Calmodulin, the calcium-sensing protein, poses a problem in mixed chemistry. Its binding surfaces are lined with oily methionines and phenylalanines but bordered by glutamates and aspartates, so a partner has to cope with grease and negative charge side by side.

The target here was calmodulin 1b from Clupeocephala: MTADQLTEEQIAEFKEAFSLFDKDGDGTITTKELGTVMRSLGQNPTEAELQDMINEVDADGNGTIDFPEFLTMMARKMKDTDSEEEIREAFRVFDKDGNGYISAAELRHVMTNLGEKLTDEEVDEMIREADIDGDGQVNYEEFVQMMTAK

The starting design was a 91-residue minibinder: SDDDELKLFKFVKIAVFLYYEYVEGEYEKYKENRKPGMELLFDDKEIEEKFKNVFRELKNAKSIEELREIFRKLKKLLRKIKIMIVVNDLL

Folding the sequences together gives this model.
């Protein structure tokens, strides 16, 4: 289901990731190829461990992972990426009160973490200028709707 | 009005700064939690250079259209980071 919702760009990105494992380009990932990749990362998996990793994804039980199986697994693990809700979730990290707004205090904390990239005066000015409603808060729902509607 | 456009520009700019911080935070979490050797599959220098370039563009942005493009770049970078996280969890 989620795989049917992917854009061509997302599919190409997953194909690039698949290619990290499918070194010979035959369209499958075997325990041999998976083992080769893991050993290049400094791991030493047993054959049983490699088979267990393959079995988690191998829907048709043939002992390998093809790209449709890989794509389905990646789509499931990455569901809602780029969605409106994903963008909302990003801003929710800064919304300690859960009210849909980010306060001036929270903005200052975040901008201070970027301090070596911005001066304190630049941060203060940005907070002052972002206060559209004059209440000292940033309504991120308006931003989400504006940026996803187009 | 010109005043309303300026307020909108500043609102969008700070929202994109917040989103940049979120995306950078996700990358830092990935680096802290990844298995040894993942940097051989996904080069930190390449990703860090993308962050530096995006931040420079963001600091110097002068239009909402530039900010929309920067936001698109951040979404793409987050998607790449999430792919890296999934690959790390598979191995």
């Amino acid at each position: 289901m989620t795989a049917d919702q992917l854009t061509e760009e997302q599919i190409a990105e997953f194909k690039e990731a698949f290619s990290l494992f499918d070194k010979d380009g035959d369209g499958t990932i075997t325990t041999k190829e998976l083992g080769t990749v893991m050993r290049s990362l400094g791991q030493n998996p047993t054959e049983a461990e490699l088979q267990d990793m393959i079995n988690e994804v191998d829907a048709d039980g043939n002992g390998t992972i093809d790209f449709p199986e890989f794509l389905t697994m990646m789509a499931r693990k990455m569901k809602d990426t780029d969605s409106e809700e994903e963008i909302r979730e990003a801003f929710r990290v800064f919304d300690k009160d859960g009210n849909g707004y980010i306060s001036a205090a929270e903005l200052r904390h975040v901008m201070t973490n970027l301090g070596e990239k911005l001066t304190d005066e630049e941060v203060d000015e940005m907070i002052r200028e972002a206060d559209i409603d004059g209440d000292g808060q940033v309504n991120y729902e308006e931003f989400v709707q504006m940026m996803t509607a187009k | 009005s010109d005043d309303d456009e300026l307020k909108l520009f500043k609102f969008v700019k700070i929202a994109v700064f917040l989103y940049y911080e979120y995306v950078e935070g996700e990358y830092e979490k990935y680096k802290e939690n990844r298995k040894p050797g993942m940097e051989l599959l996904f080069d930190d220098k390449e990703i860090e250079e993308k962050f530096k370039n995006v931040f420079r563009e963001l600091k110097n942005a002068k239009s909402i259209e530039e900010l929309r493009e920067i936001f698109r770049k951040l979404k793409k970078l987050l998607r790449k980071i999430k792919i890296m996280i999934v690959v790390n969890d598979l191995l």

All the structures and effects below came from computer prediction rather than measurement, and real binding may differ. The binder's first helix lay against the target's C-terminal lobe, while its third ran along the central linker to the N-terminal lobe. Each candidate carried swaps in the binder and was compared with the template, meaning the best design so far.

Placed in the starting template, L41R/R79Y seemed unfavorable to predicted binding. The binder's R79, on the third helix, had formed salt bridges with the target's E9, E13 and D82. Tyrosine lay against the target's M1, M78 and T81 but had no charge to offer, a plausible cost. The new loop arginine, meanwhile, moved from the target's L41 to its L20.

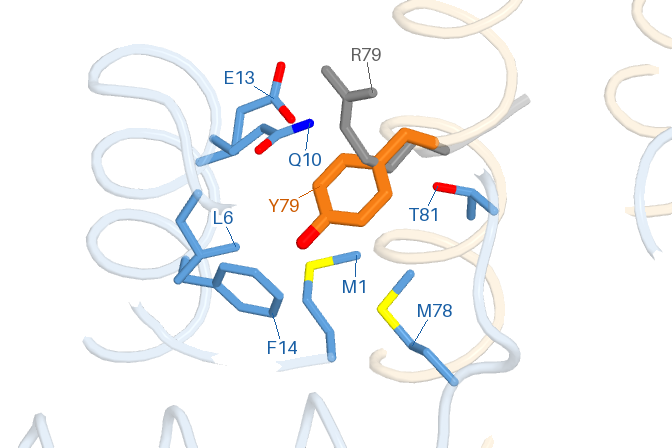
R79Y near the target's E13, M78 and T81, with the old side chain gray, the new one orange and target residues blue. Each close-up shows one of several predicted models, with close polar atoms joined by dashes; the description keeps to bonds found in a majority of the models.

Once Y22K/L90N was made, the binder was expected to grip far more loosely than the template. The binder's Y22 had covered the target's A90, V93 and F94, and its L90 had rested on the target's M73. Putting polar groups on both oily patches may have been too much, but the complex could not be modelled reliably enough to tell.

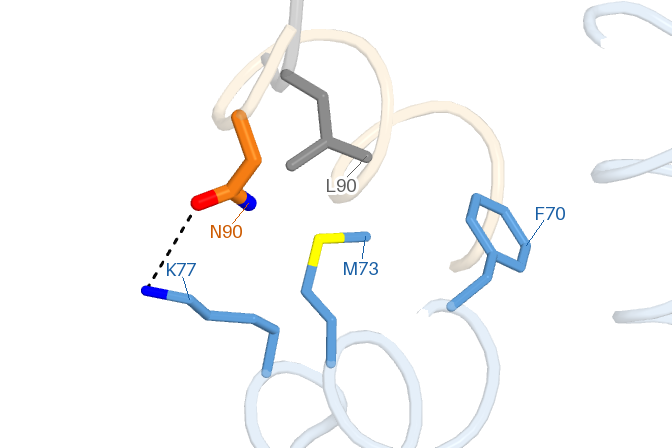
L90N beside the target's F70, M73 and K77.

Introducing K10F/V87I increased predicted affinity, and this candidate became the template. On the first helix, F10 gave up lysine's salt bridge to the target's E129 but spread across its M126, E129 and A130, while the binder's K7 picked up a bridge to the target's D131. The slightly larger I87 kept valine's contact with the target's F21. Added nonpolar contact from either swap could have helped.

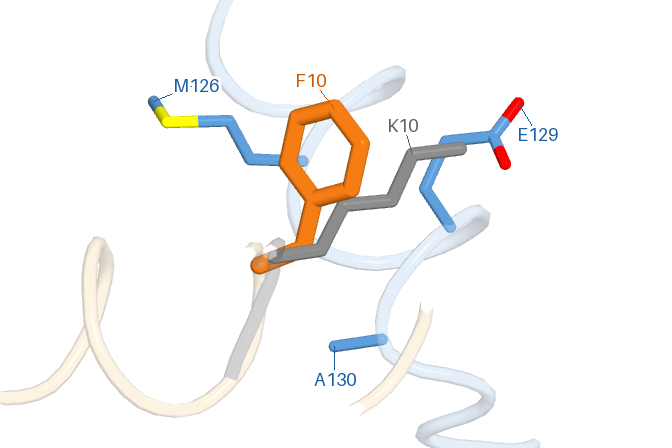
K10F with the target's M126, E129 and A130.

For F11K/V86I, computed affinity was higher than the template's, and both swaps were carried forward. The binder's F11 had nestled among the target's V138, E142, F143 and M146. Lysine still touched M146, reached A130 and paired its charge with E142, suiting a spot where oil meets acid. On the third helix, I86 added the target's M78 to valine's contacts with M74 and K77. Neither swap was tested alone.

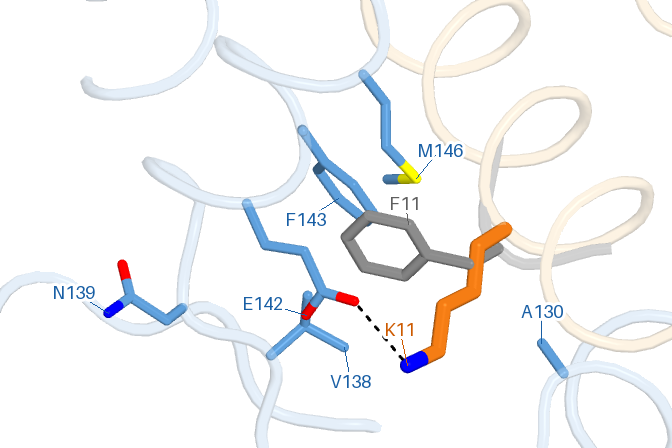
F11K among the target's A130, E142, F143 and M146.

In a word, the prediction for K75Y/K80Y was worse. Both third-helix lysines had only grazed the target. Y75 gained contact with the target's S83 and I87 and a hydrogen bond to its E86, while Y80 found no lasting partner. However, the binder's K11 lost hold of the target's E142 and M146. That loss, or having less positive charge facing an acidic protein, may have outweighed the gains.

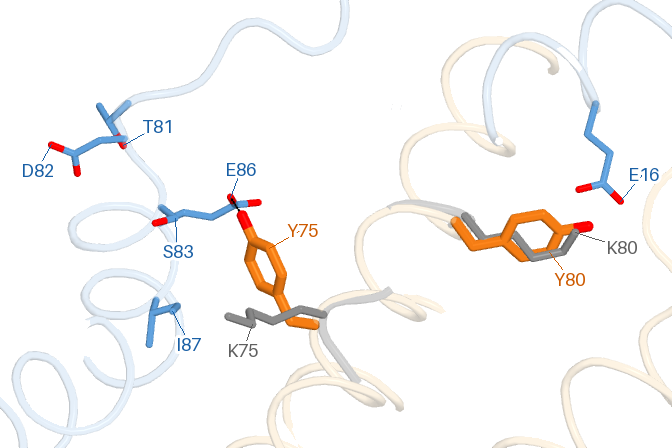
K75Y/K80Y near the target's E16, D82, S83, E86 and I87.

K7R/E21K appeared inconsequential for modelled binding, so the template stayed. R7 touched the target's A130 and D131 without retaining the salt bridge. K21 lay on the target's F94, V110 and L114 just as glutamate had, adding a hydrogen bond to the backbone of N113. Position 21 perhaps relied more on its carbon stalk than on the sign of its charge.

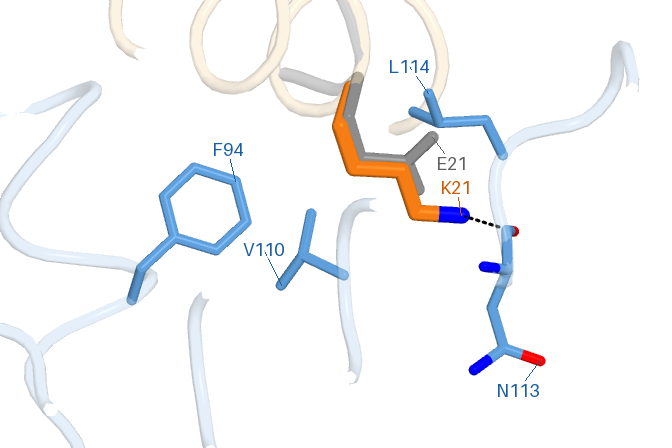
E21K against the target's F94, V110, N113 and L114.

With Y22I/K76H in place, the predicted grip was looser than the template's. I22 still met the target's A90 and F94, trading V93 for F91. On the third helix, histidine reduced K76's salt bridge with the target's E9 to a hydrogen bond, and the binder's K11 again lost the target's E142. Weaker charge pairing was a possible cause.

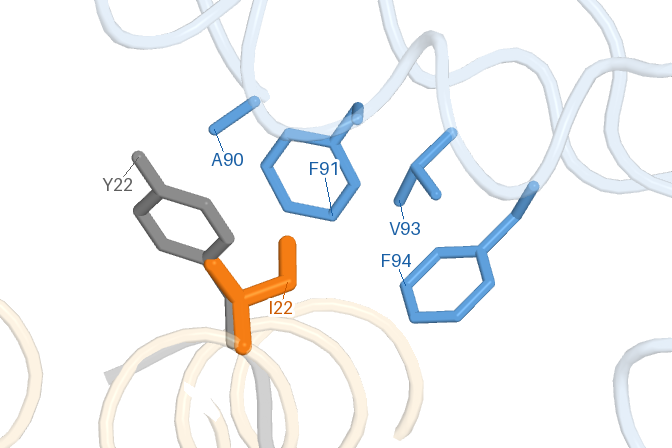
Y22I with the target's A90, F91, V93 and F94.

Introducing K80R/I87G decreased computed affinity. R80 made no lasting contact at a position that had hardly touched the target anyway. Glycine removed the side chain resting on the target's F21, and the binder's R79 lost its bridge to the target's E9. Since glycine also tends to destabilize helices, it was the likelier culprit.

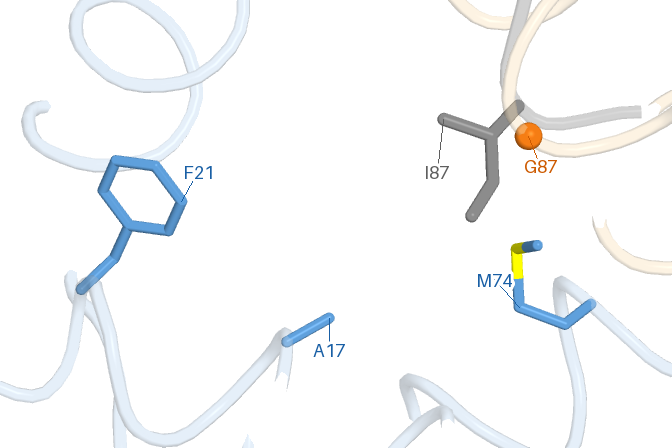
I87G opposite the target's A17, F21 and M74.

For F17L/L90T, predicted affinity was similar to the template's, and neither swap was kept. On the first helix, L17 retained the target's L114, L118 and M126, dropping only M111. Near the binder's tail, T90 left the target's M73 and merely brushed M53 and K77. Both positions apparently had room for a smaller residue.

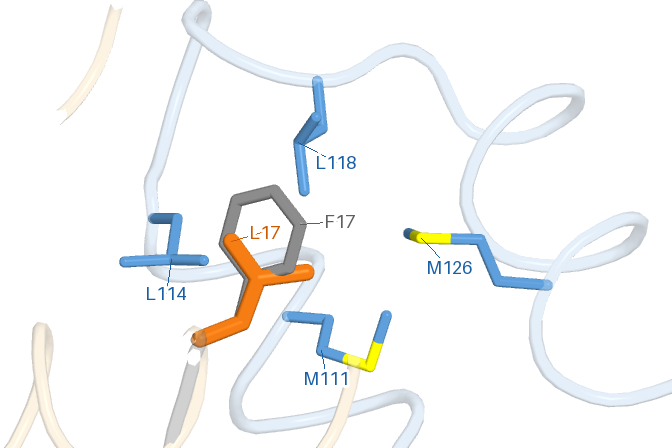
F17L among the target's M111, L114, L118 and M126.

Summed up in a word, K7M/L18N was modelled as worse. The binder's L18 had sat in a pocket formed by the target's F91, F94, L107, V110 and F143. The binder shifted, and asparagine instead hydrogen-bonded to the target's K96 and R92 backbone, as might be expected of an amide with no partners in an oily cavity. M7 also gave up the bridge to the target's D131, moving toward E122, E125 and M126.

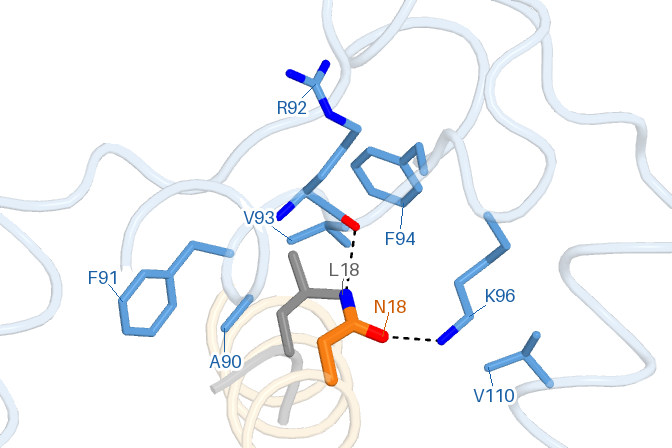
L18N with the target's F91, R92, F94, K96 and V110.

Y20F/R79K looked unfavorable to predicted binding. F20 exchanged tyrosine's hydrogen bond with the target's K117 for nonpolar contact with L114. The binder's K79 still touched the target's Q10 and M78, but the salt bridges to E9, E13 and D82 were gone. Together with the earlier tyrosine, this suggested that the site suited arginine's broad, charged tip, which can engage several acids at once.

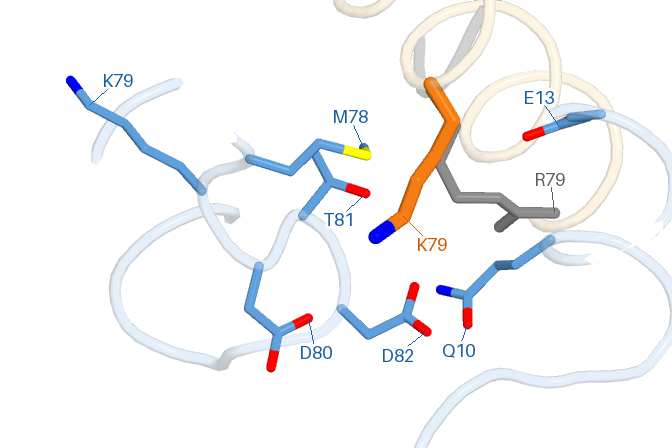
R79K near the target's Q10, E13, M78 and D82.

Once K11R/I87P was made, the binder was expected to hold on more loosely. R11 preserved lysine's contacts and added hydrogen bonds to the target's backbone at A130 and D131. P87, though, lost the target's F21, and the binder settled in a different position. Proline lacks the backbone hydrogen a helix needs, so it was the stronger suspect, consistent with the glycine result.

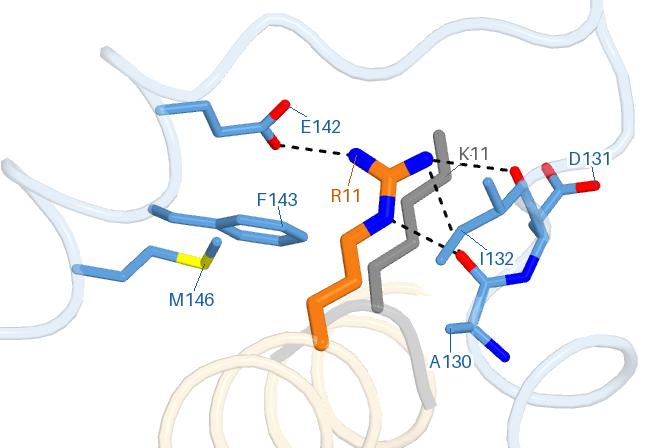
K11R beside the target's A130, D131, E142 and M146.

Introducing Y22T/L90F left predicted affinity essentially unchanged, and the template stood. T22 gave up the target's V93 and F94, keeping A90 and hydrogen-bonding to its backbone. F90 reached beyond the target's M73 to M53 and V57. A gain may have offset a loss, but evidently tyrosine was not indispensable at position 22.

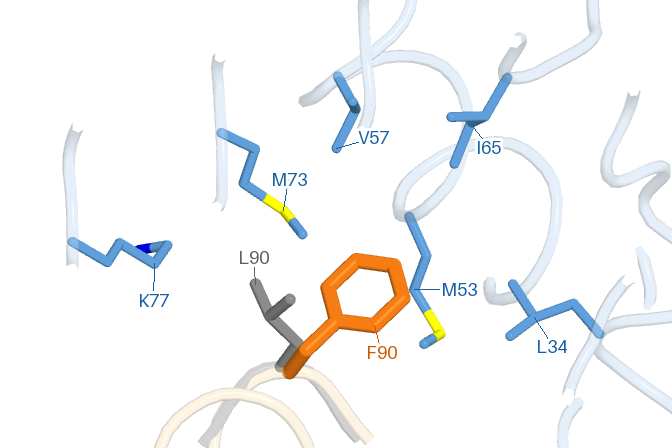
L90F with the target's M53, V57 and M73.

For K76Y/L78S, modelled affinity was lower than the template's. Y76 leaned on the target's E13 instead of pairing with E9, and S78 lost leucine's contact with the target's T81, only skimming E86. As with histidine at position 76, a lost salt bridge accompanied the decline, though the serine could have shared the blame.

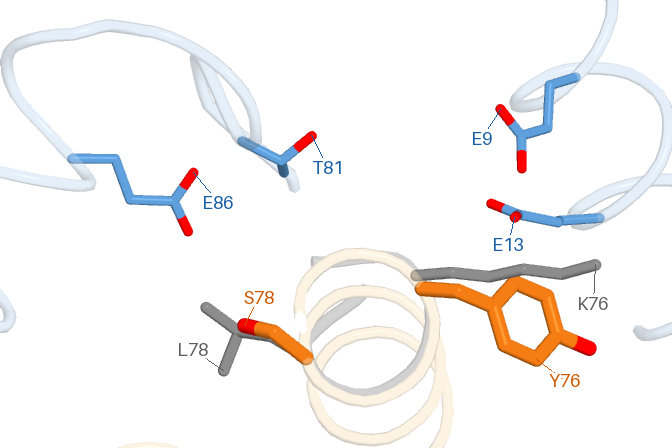
K76Y/L78S near the target's E9, E13, T81 and E86.

If I had to sum up the prediction for L18N/L41F, it would be much worse. Of the pocket that leucine had filled, N18 touched only the target's V110, and the binder's K11 lost the target's E142 and M146. In the loop, F41 widened its contact from the target's L20 to its V37 and L41 as well. Both candidates carrying N18 had now fallen behind, pointing to the vacated pocket.

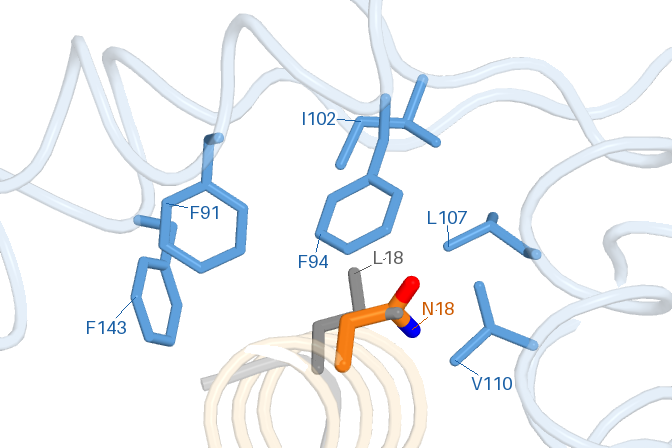
L18N facing the target's F91, F94, L107, V110 and F143.

V12Y/R34K seemed favorable to predicted binding and became the template. On the first helix, Y12 touched the same target residues as valine, M146 and M147, while loop position 34 made no lasting contact before or after. The binder's L41 also reached the target's V37. An aromatic ring may sit better against methionines, but the contacts did not clearly explain the gain.

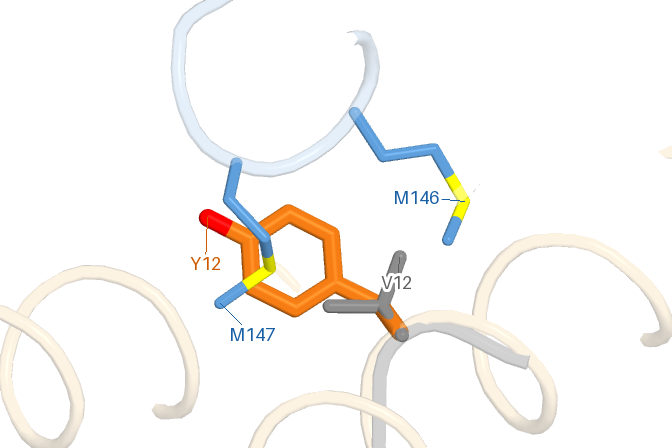
V12Y against the target's M146 and M147.

That candidate was the best overall, combining K10F/F11K/V12Y/R34K/V86I/V87I. It had a confidently modelled interface and was predicted to bind far better than the start.

Its sequence was: SDDDELKLFFKYKIAVFLYYEYVEGEYEKYKENKKPGMELLFDDKEIEEKFKNVFRELKNAKSIEELREIFRKLKKLLRKIKIMIIINDLL

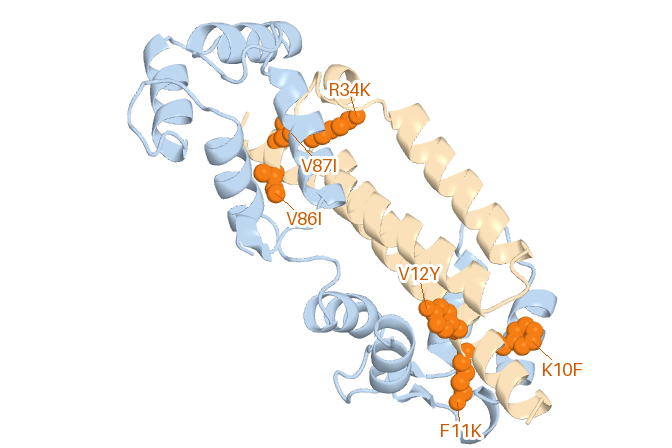
The final complex, with the target pale blue, the binder pale orange and side chains that differ from the start shown as orange spheres.

The predictions favored a binder that covered the oily surfaces of both lobes, though paired swaps make each residue's credit an inference. On the first helix, that meant leucine at 18 for the pocket around the target's F91 and F94, phenylalanine or leucine at 17, and aromatics at 10 and 12 against the target's M126, M146 and M147. On the third, it meant isoleucines at 83, 86 and 87 for the target's F14, F21, M74 and M78.

Along the acidic edges, the predictions favored well-placed positive charges: the binder's R79 among the target's E9, E13 and D82, its K76 beside the target's E9, and its K11 at the target's E142. Binder positions 21, 22 and 90 allowed some variety. The changes to avoid were a polar residue at 18, glycine or proline at 87, lysine at 22 combined with asparagine at 90, and swaps that broke the salt bridges at 76 or 79.